The starting design is a 69-residue minibinder that lays its first and third helices against the strands of a flagellar brake protein from Thalassomonas. Nothing here was tested at the bench: the structures and all changes in binding are a model's predictions.

The target: MNIATLSGEKGLLLLPVNAHVVLNIHLSAALNEKLKSVYIGKQPKSALLFQMPAKVKHAALLQEGHIATVRAVSMEGEGAILAFNTTILRFYSPPFAMIATTIPDKVQLKLIRNEPRFKLEMTAEVARQACKVQGWLEDISCNGCCFCCPLLPQELKSDRVTILLKESETSQQYQLVGRVKNYRNVKNYDYIGISFEDNSKEMIQQLLQSIILKGSRDF

The starting binder: MSEEEEELFGITEEDLEDFRNVMELIARELGYDMDNDKNYIEFFQFRLLNFELKGEELFEGFREYLESQ

A model of the two together, with the target as the first chain:
């Protein structure tokens, strides 16, 4: 499963000023107005502001109080679509042609790839029984990762392994369990592909959410 | 994906299948590396913003988009 829910405050960190969005305004039970717009910014604790497009097909039907769904692509990592419901507060005429909406309580994220792989250089330890090795992850997805080190012990080239990860900024630790699926040696480095076990799914989801949120600090 | 999730994100399972098929066509016909995260995200953003385009129209639309860059 590749959908996460964030608070409105945290989720909006993934929506930068000038981001292109789709506003889907629900005009009636059977009619929507989909608008290509741009996120202008947030008035804290009050409203979100979006560009009012120059041409609107059902302009006469627009009114305050309509529910709208906002959708955008987060450009961080391997990408996610973000979406939230909001309420239209006001339409502004030129020269400040804008749409104001409520600030959402929550934002939902869906990873764009069916099995997105996040390229990273996160340090890691892979272990089996008493055998341990330090290295790094080349990538990670909801189903697996690629681990690299200079010299991989024979005991770690197959079977079940434990992967320990530590975030440098938070010192948050993650412990994952997987099975080695492949091994290769390239230019003095050993690489193993590891497929995660189902019992690690929740921790993997937390880790992937953390990776996505780290990408939002430039907002 | 549940019907509620499809409604929220504006993407059905049929849409994802179409997206994947067009993505493969873009990779083959245009030589555009879809394993590159930037390229994949750019195509997905194009698809989101041009929500009326599907199949061949989506392929042609993105080709024209790339040529205009």

On the binder's first helix, Leu8 rests against the target's Ala83, Phe84 and Gln108, while Phe9 nestles among the target's Ile3, Ile81, Ala83, Gln108, Leu109 and Lys110. Both hydrogen-bond through the backbone to target Arg71. The third helix runs from the target's Arg113, past Ile112 and Val73, to His20. The loop after it sets binder Phe51 against target Val22 and Lys34.

A script picks the swaps, which always refer to binder positions. Each candidate is built from and compared with the incumbent, the best design so far.

Glu5Val + Ile41Thr + Leu49Ile is predicted to bind about as well as the start, which stays the incumbent. Binder Thr41 keeps target Met75 and trades Glu78 and Gly79 for Ile112. The new Val5 adds target Lys110, and Ile49 gains target Val21 but loses a backbone hydrogen bond to Lys36. Gains and losses may simply cancel.

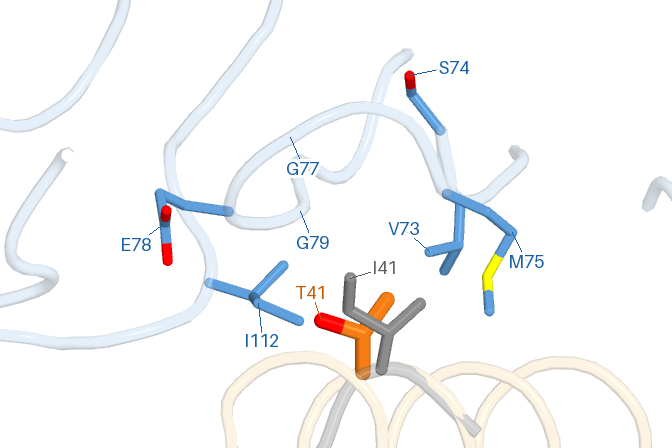
Ile41Thr near the target's Met75, Glu78 and Ile112, with the old side chain gray, the new one orange and target residues blue. The close-ups each come from a single predicted structure, whose polar contacts are dashed; the description keeps to bonds found in a majority of the models.

Ile41Ser + Leu48Tyr + Asn50Tyr is a poorer predicted binder. Where isoleucine covered target Met75, Glu78 and Gly79, the little serine only grazes Glu78. Binder Tyr48 exchanges target Ala72 for Ile81, and Tyr50 leans on target Lys36 without asparagine's hydrogen bond. Binder Phe9 also loses its backbone bond to target Arg71, so the cost could come from several places.

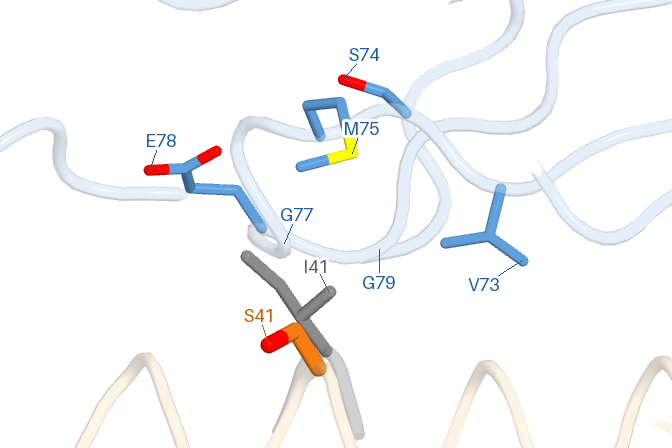
Ile41Ser beside target Met75, Glu78 and Gly79.

Leu8Val + Asp37Asn + Gln45Tyr is predicted to bind far worse. Valine, a carbon shorter than leucine, gives up target Arg71, Ala83 and Phe84 and hardly reaches Gln108. Neutral Asn37 cannot keep the binder's salt bridge to target Arg113. Binder Tyr45 adds target His20, but the pose shifts and the first helix loses further contacts.

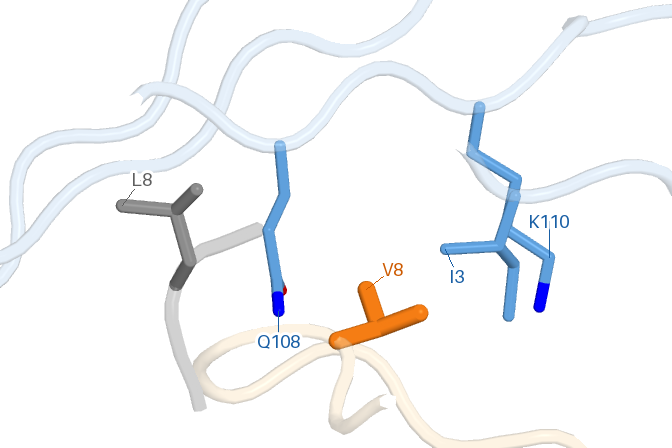
Leu8Val near target Ile3, Gln108 and Lys110, with the old binder laid onto the new pose.

Tyr40Glu + Leu49Phe also makes a much poorer predicted binder. Locally, both swaps look attractive: binder Glu40 forms a salt bridge with target Arg113, and Phe49 spreads from target His20 onto Val21 and Val22. Elsewhere, binder Met34, Ile41 and Phe44 lose target Arg113, Glu78 and Val73, respectively. The bulky ring may disturb how the helix sits, though neither swap is tested alone.

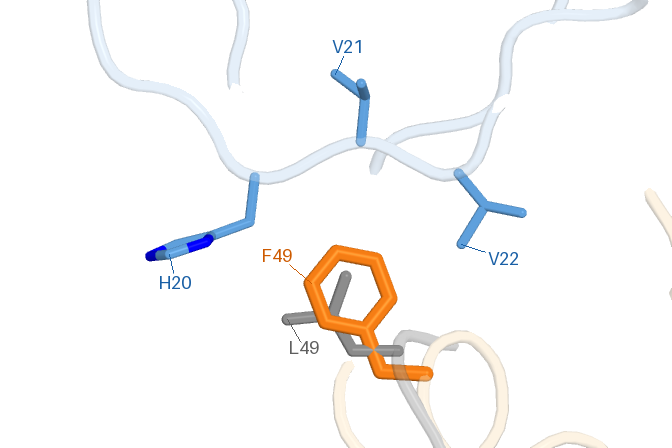
Leu49Phe against target His20, Val21 and Val22.

With Leu8Phe + Phe9Tyr + Gln45Met, predicted binding is far worse. The model finds no convincing placement for the binder, so there are no new contacts to read. Enlarging both neighbours on the first helix, and adding a hydroxyl to a ring in largely nonpolar surroundings, could overfill their site.

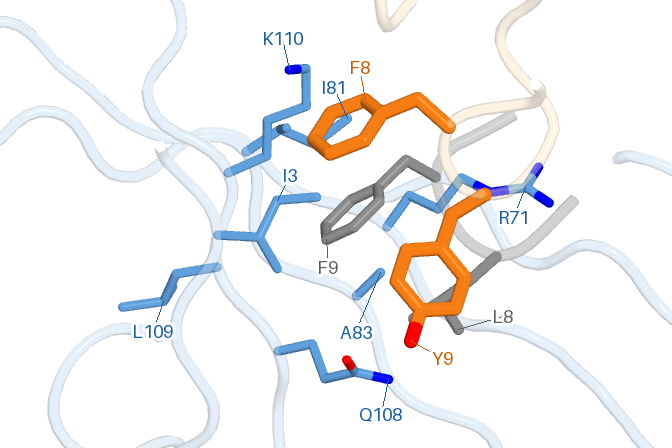
Phe9Tyr and Leu8Phe near target Arg71, Ile81 and Ala83, with the variant laid onto the earlier design's pose.

Phe9Met + Tyr40Phe + Gln45Asn is a far poorer predicted binder, again without a reliable pose. Methionine is hydrophobic, but its flexible chain may be a weak substitute for the flat ring that lay among target Ile3, Ile81 and Leu109. The other swaps alter the binder's third helix over target Ile112 and Val73 and may contribute.

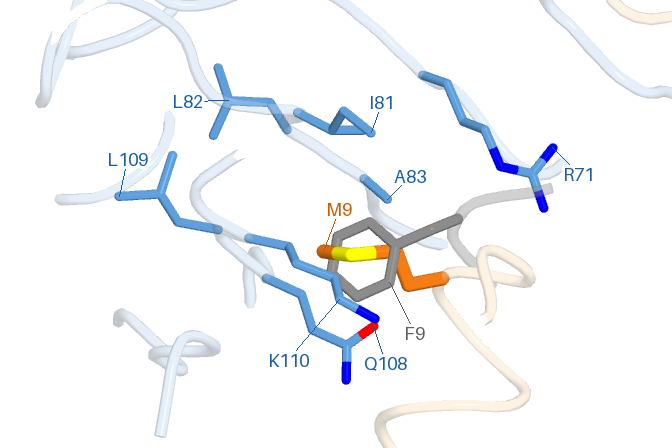
Phe9Met among target Ile81, Ala83, Leu109 and Lys110.

Phe44Tyr + Leu48Ala is predicted to bind worse. Both binder positions used to touch target Val73, and now neither does. Tyr44 keeps target Ile81 and Ile112, while Ala48 is left with Ile81 and a backbone hydrogen bond to Arg71. Uncovering the valine's nonpolar surface is a plausible cost.

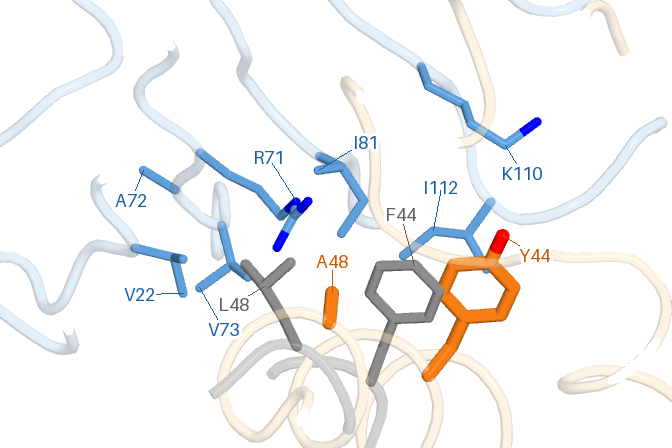
Leu48Ala and Phe44Tyr around target Arg71, Val73, Ile81 and Ile112.

For Phe9Leu + Gly10Ser + Tyr40Gln, the prediction is much worse binding. No dependable pose emerges. Leucine offers less surface than the ring it replaces, serine restricts the backbone where glycine just brushed target Arg71, and glutamine removes an aromatic contact with target Ile112 and Arg113.

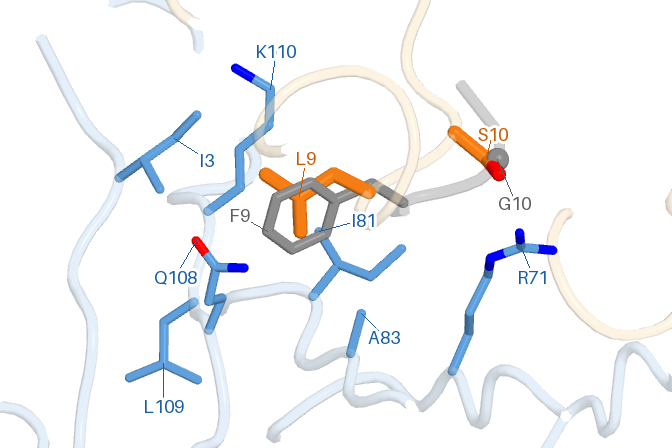
Phe9Leu and Gly10Ser near target Ile3, Arg71 and Ile81, with the variant laid onto the earlier design's pose.

Glu5Asp + Met34Arg + Tyr40Phe is a poorer predicted binder. The binder's Asp5 and Phe40 keep their predecessors' partners, but Arg34 loses methionine's backbone bond to target Arg113. The pose moves, and binder Asn50 loses its hydrogen bond to target Lys36. A positive charge may be unwelcome so near the target's arginines.

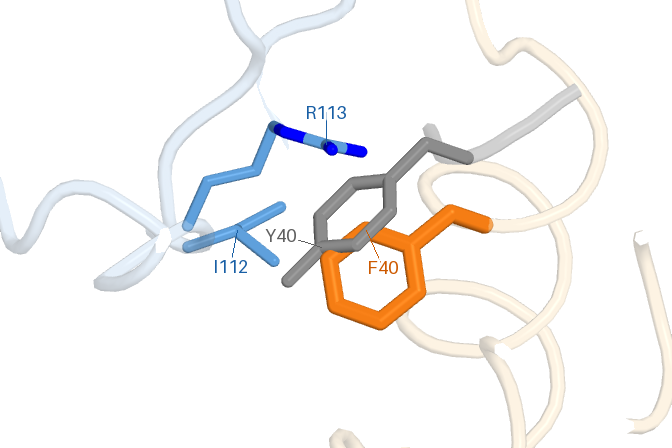
Tyr40Phe beside target Ile112 and Arg113, with the old binder laid onto the new pose.

Glu7Leu + Asn36Tyr is predicted to bind much worse. Binder residue 7 loses its backbone hydrogen bond to target Arg71 and meets Ile3 instead, while its neighbours form backbone bonds to target Gln108. Binder Tyr36 finds no lasting partner. The first helix appears to settle differently, perhaps because the new leucine favors nonpolar company.

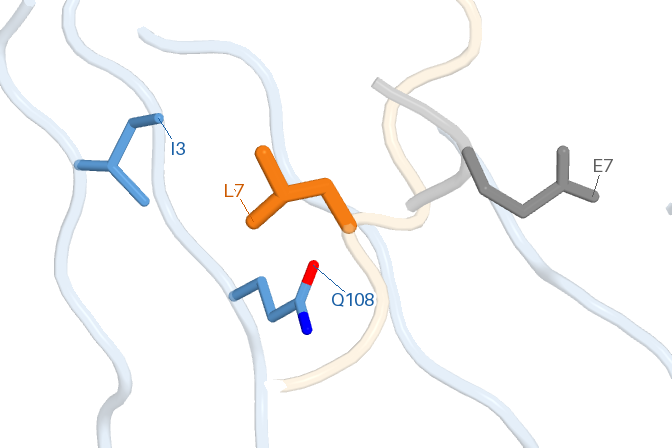
Glu7Leu near target Ile3 and Gln108, with the old binder laid onto the new pose.

Phe9Ile + Ile41Asp + Asn50Asp gives a far poorer predicted binder. The model cannot place it with confidence. Binder Asp41 would bring a negative charge close to target Glu78, a likely repulsion. Still, every candidate replacing Phe9 has lost its pose, which points to that ring even though other swaps always came along.

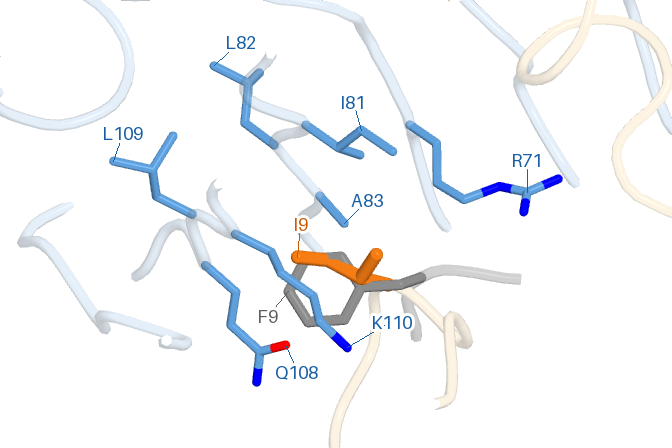
Phe9Ile among target Ile81, Ala83, Leu109 and Lys110.

Asn36Asp + Phe51Trp is a better predicted binder and becomes the incumbent. The binder's tryptophan keeps target Val22 and Lys34 and extends to Leu35 and Lys36. Its broad ring suits this patch, since lysines offer long hydrocarbon stems to lie against. Binder Asp36, like the asparagine, only skims target Arg113, though the opposite charges may help. Both swaps carry forward, and the credit cannot be divided.

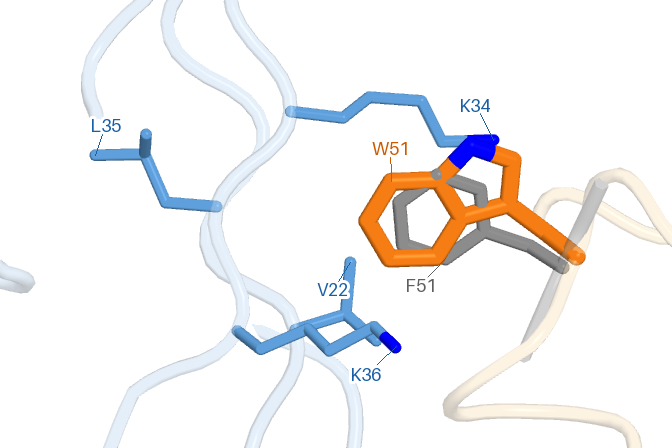
Phe51Trp against target Val22, Lys34, Leu35 and Lys36.

Gly10Arg + Leu48Ile is predicted to bind far worse than this new incumbent. Isoleucine matches leucine in size but branches closer to the backbone, and here it exchanges target Arg71, Ala72 and Val73 for Ile81 alone. Binder Arg10 puts a like charge near target Arg71, and binder Glu7 loses its backbone bond to that residue. Both shape and charge could matter.

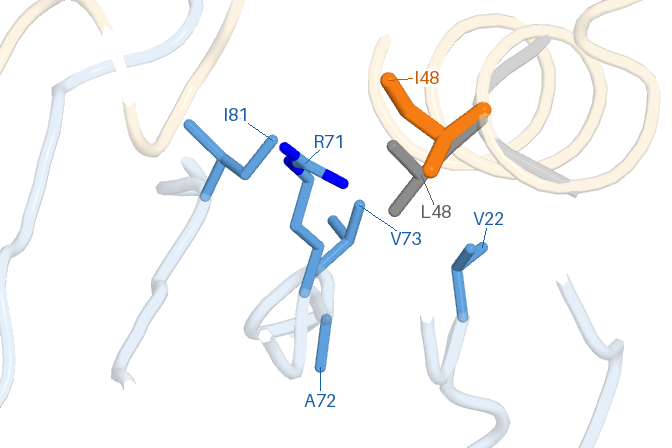
Leu48Ile near target Arg71, Ala72, Val73 and Ile81.

Glu5Tyr + Leu48Ala is a much poorer predicted binder too. Binder Tyr5 touches target Ile3 just as glutamate did, whereas Ala48 makes only glancing contact with target Val22 and Val73. Together with the tyrosine and isoleucine results, this suggests that position 48 needs leucine's particular reach and shape.

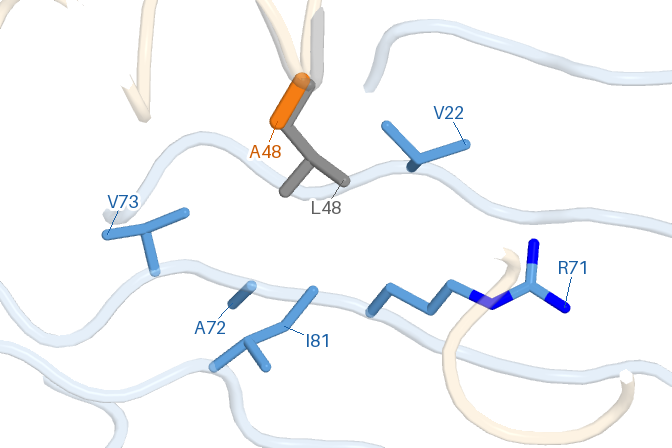
Leu48Ala near target Val22, Arg71, Ala72 and Val73.

Ile41Val + Gln45Leu + Asn50Asp is predicted to bind far worse. Binder Leu45 reaches target Ala80, Ile81 and Ile112, and Asp50 forms a salt bridge with target Lys36, while Val41 retains only target Met75. But the pose shifts: binder Asp37 loses its salt bridge to target Arg113, and Tyr40 leaves both Ile112 and Arg113. The new contacts seem not to repay that loss.

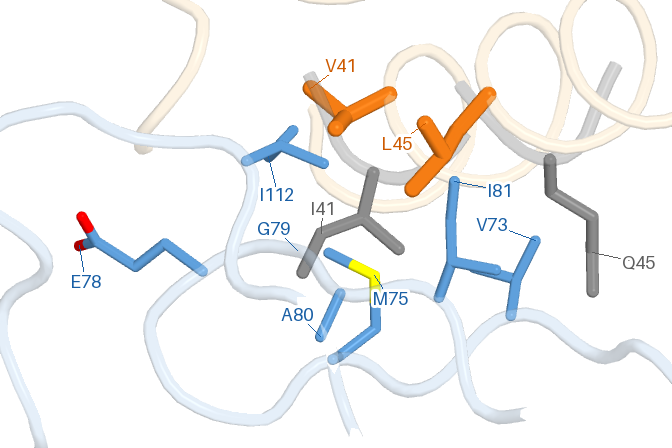
Ile41Val and Gln45Leu near target Val73, Met75, Ile81 and Ile112.

Asp37Leu + Tyr40Glu + Phe44Thr is predicted to bind better, and all three swaps enter the incumbent. The salt bridge to target Arg113 passes from binder position 37 to Glu40, which also touches target Ile112. Leu37 lies against target Glu78 and Arg113, removing a negative charge that sat near Glu78 in the starting design. Thr44 keeps target Ile81 and Ile112 but gives up Val73, and binder Asp35 takes over from Met34 in backbone bonding to Arg113. Tyr40Glu appeared earlier in a much poorer predicted binder, so its value probably depends on the accompanying swaps.

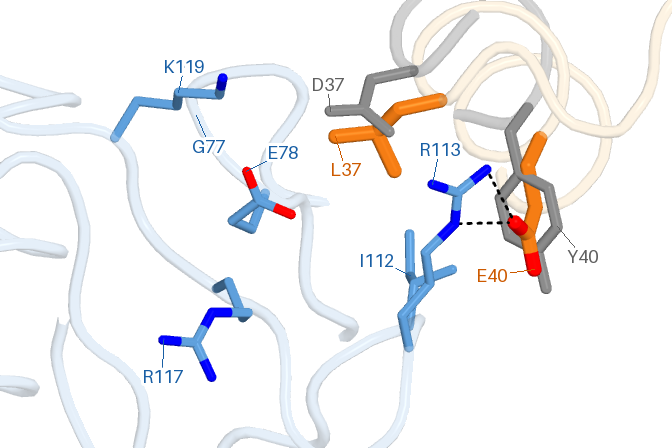
Asp37Leu and Tyr40Glu near target Glu78, Ile112 and Arg113.

Leu8Phe + Gln45Glu is a far poorer predicted binder than the updated incumbent. Binder Phe8 keeps leucine's partners and adds target Thr69, and Glu45 still touches target Val73 and Met75. However, binder Phe9 loses its backbone bond to target Arg71, and Met1 and Leu48 slip off target Ile3 and Val22. Crowding, or a charge against nonpolar residues, may contribute, but these modest changes do not fully explain so large a drop.

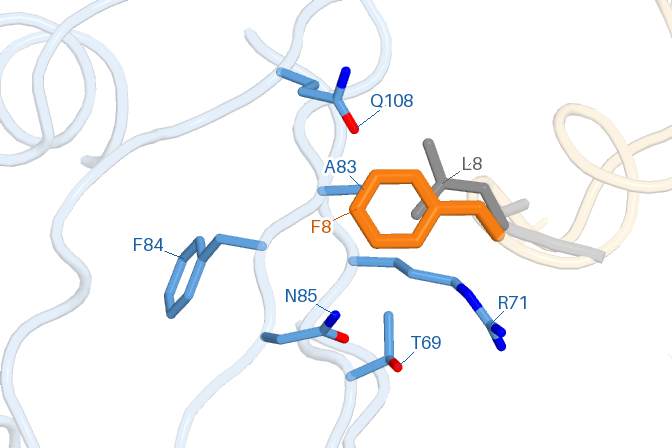
Leu8Phe near target Thr69, Arg71, Ala83 and Phe84.

The best design overall therefore carries Asn36Asp + Asp37Leu + Tyr40Glu + Phe44Thr + Phe51Trp. It is predicted to bind far better than the start, with a confidently modelled interface.

Its sequence: MSEEEEELFGITEEDLEDFRNVMELIARELGYDMDDLKNEIEFTQFRLLNWELKGEELFEGFREYLESQ

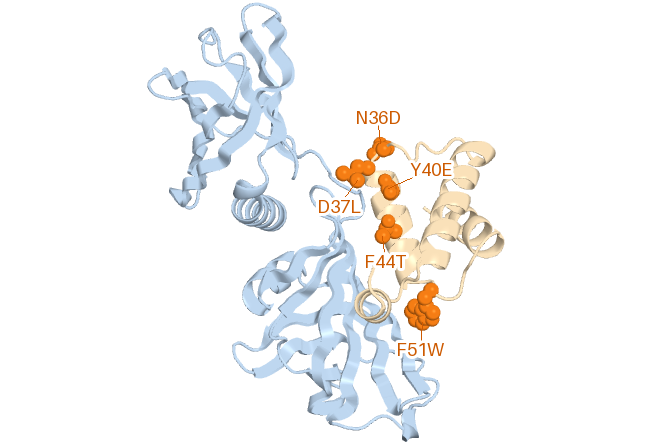
The final complex, with the target pale blue, the binder pale orange and side chains that differ from the start as orange spheres.

For this target, the predictions favor keeping binder Leu8 and Phe9 over the target's Ala83 and Gln108, with backbone hydrogen bonds from binder positions 7 to 9 to target Arg71. On the third helix they favor leucine at 48 over target Ala72 and Val73, isoleucine at 41 against target Met75, and glutamine at 45, although the evidence comes from combined swaps.

Around target Arg113, the favored set is binder Asp36, a nonpolar Leu37 and a salt-bridging Glu40, with a compact Thr44 nearby on target Ile81 and Ile112. At the other end, it is a broad aromatic at binder position 51, against target Val22 and Lys34 to Lys36.

The predictions argue against resizing or reshaping binder residues 8, 9 and 48, and against placing like charges near the target's Arg71, Glu78 or Arg113. They also discourage adding a local contact at the expense of those that already hold the two helices in place.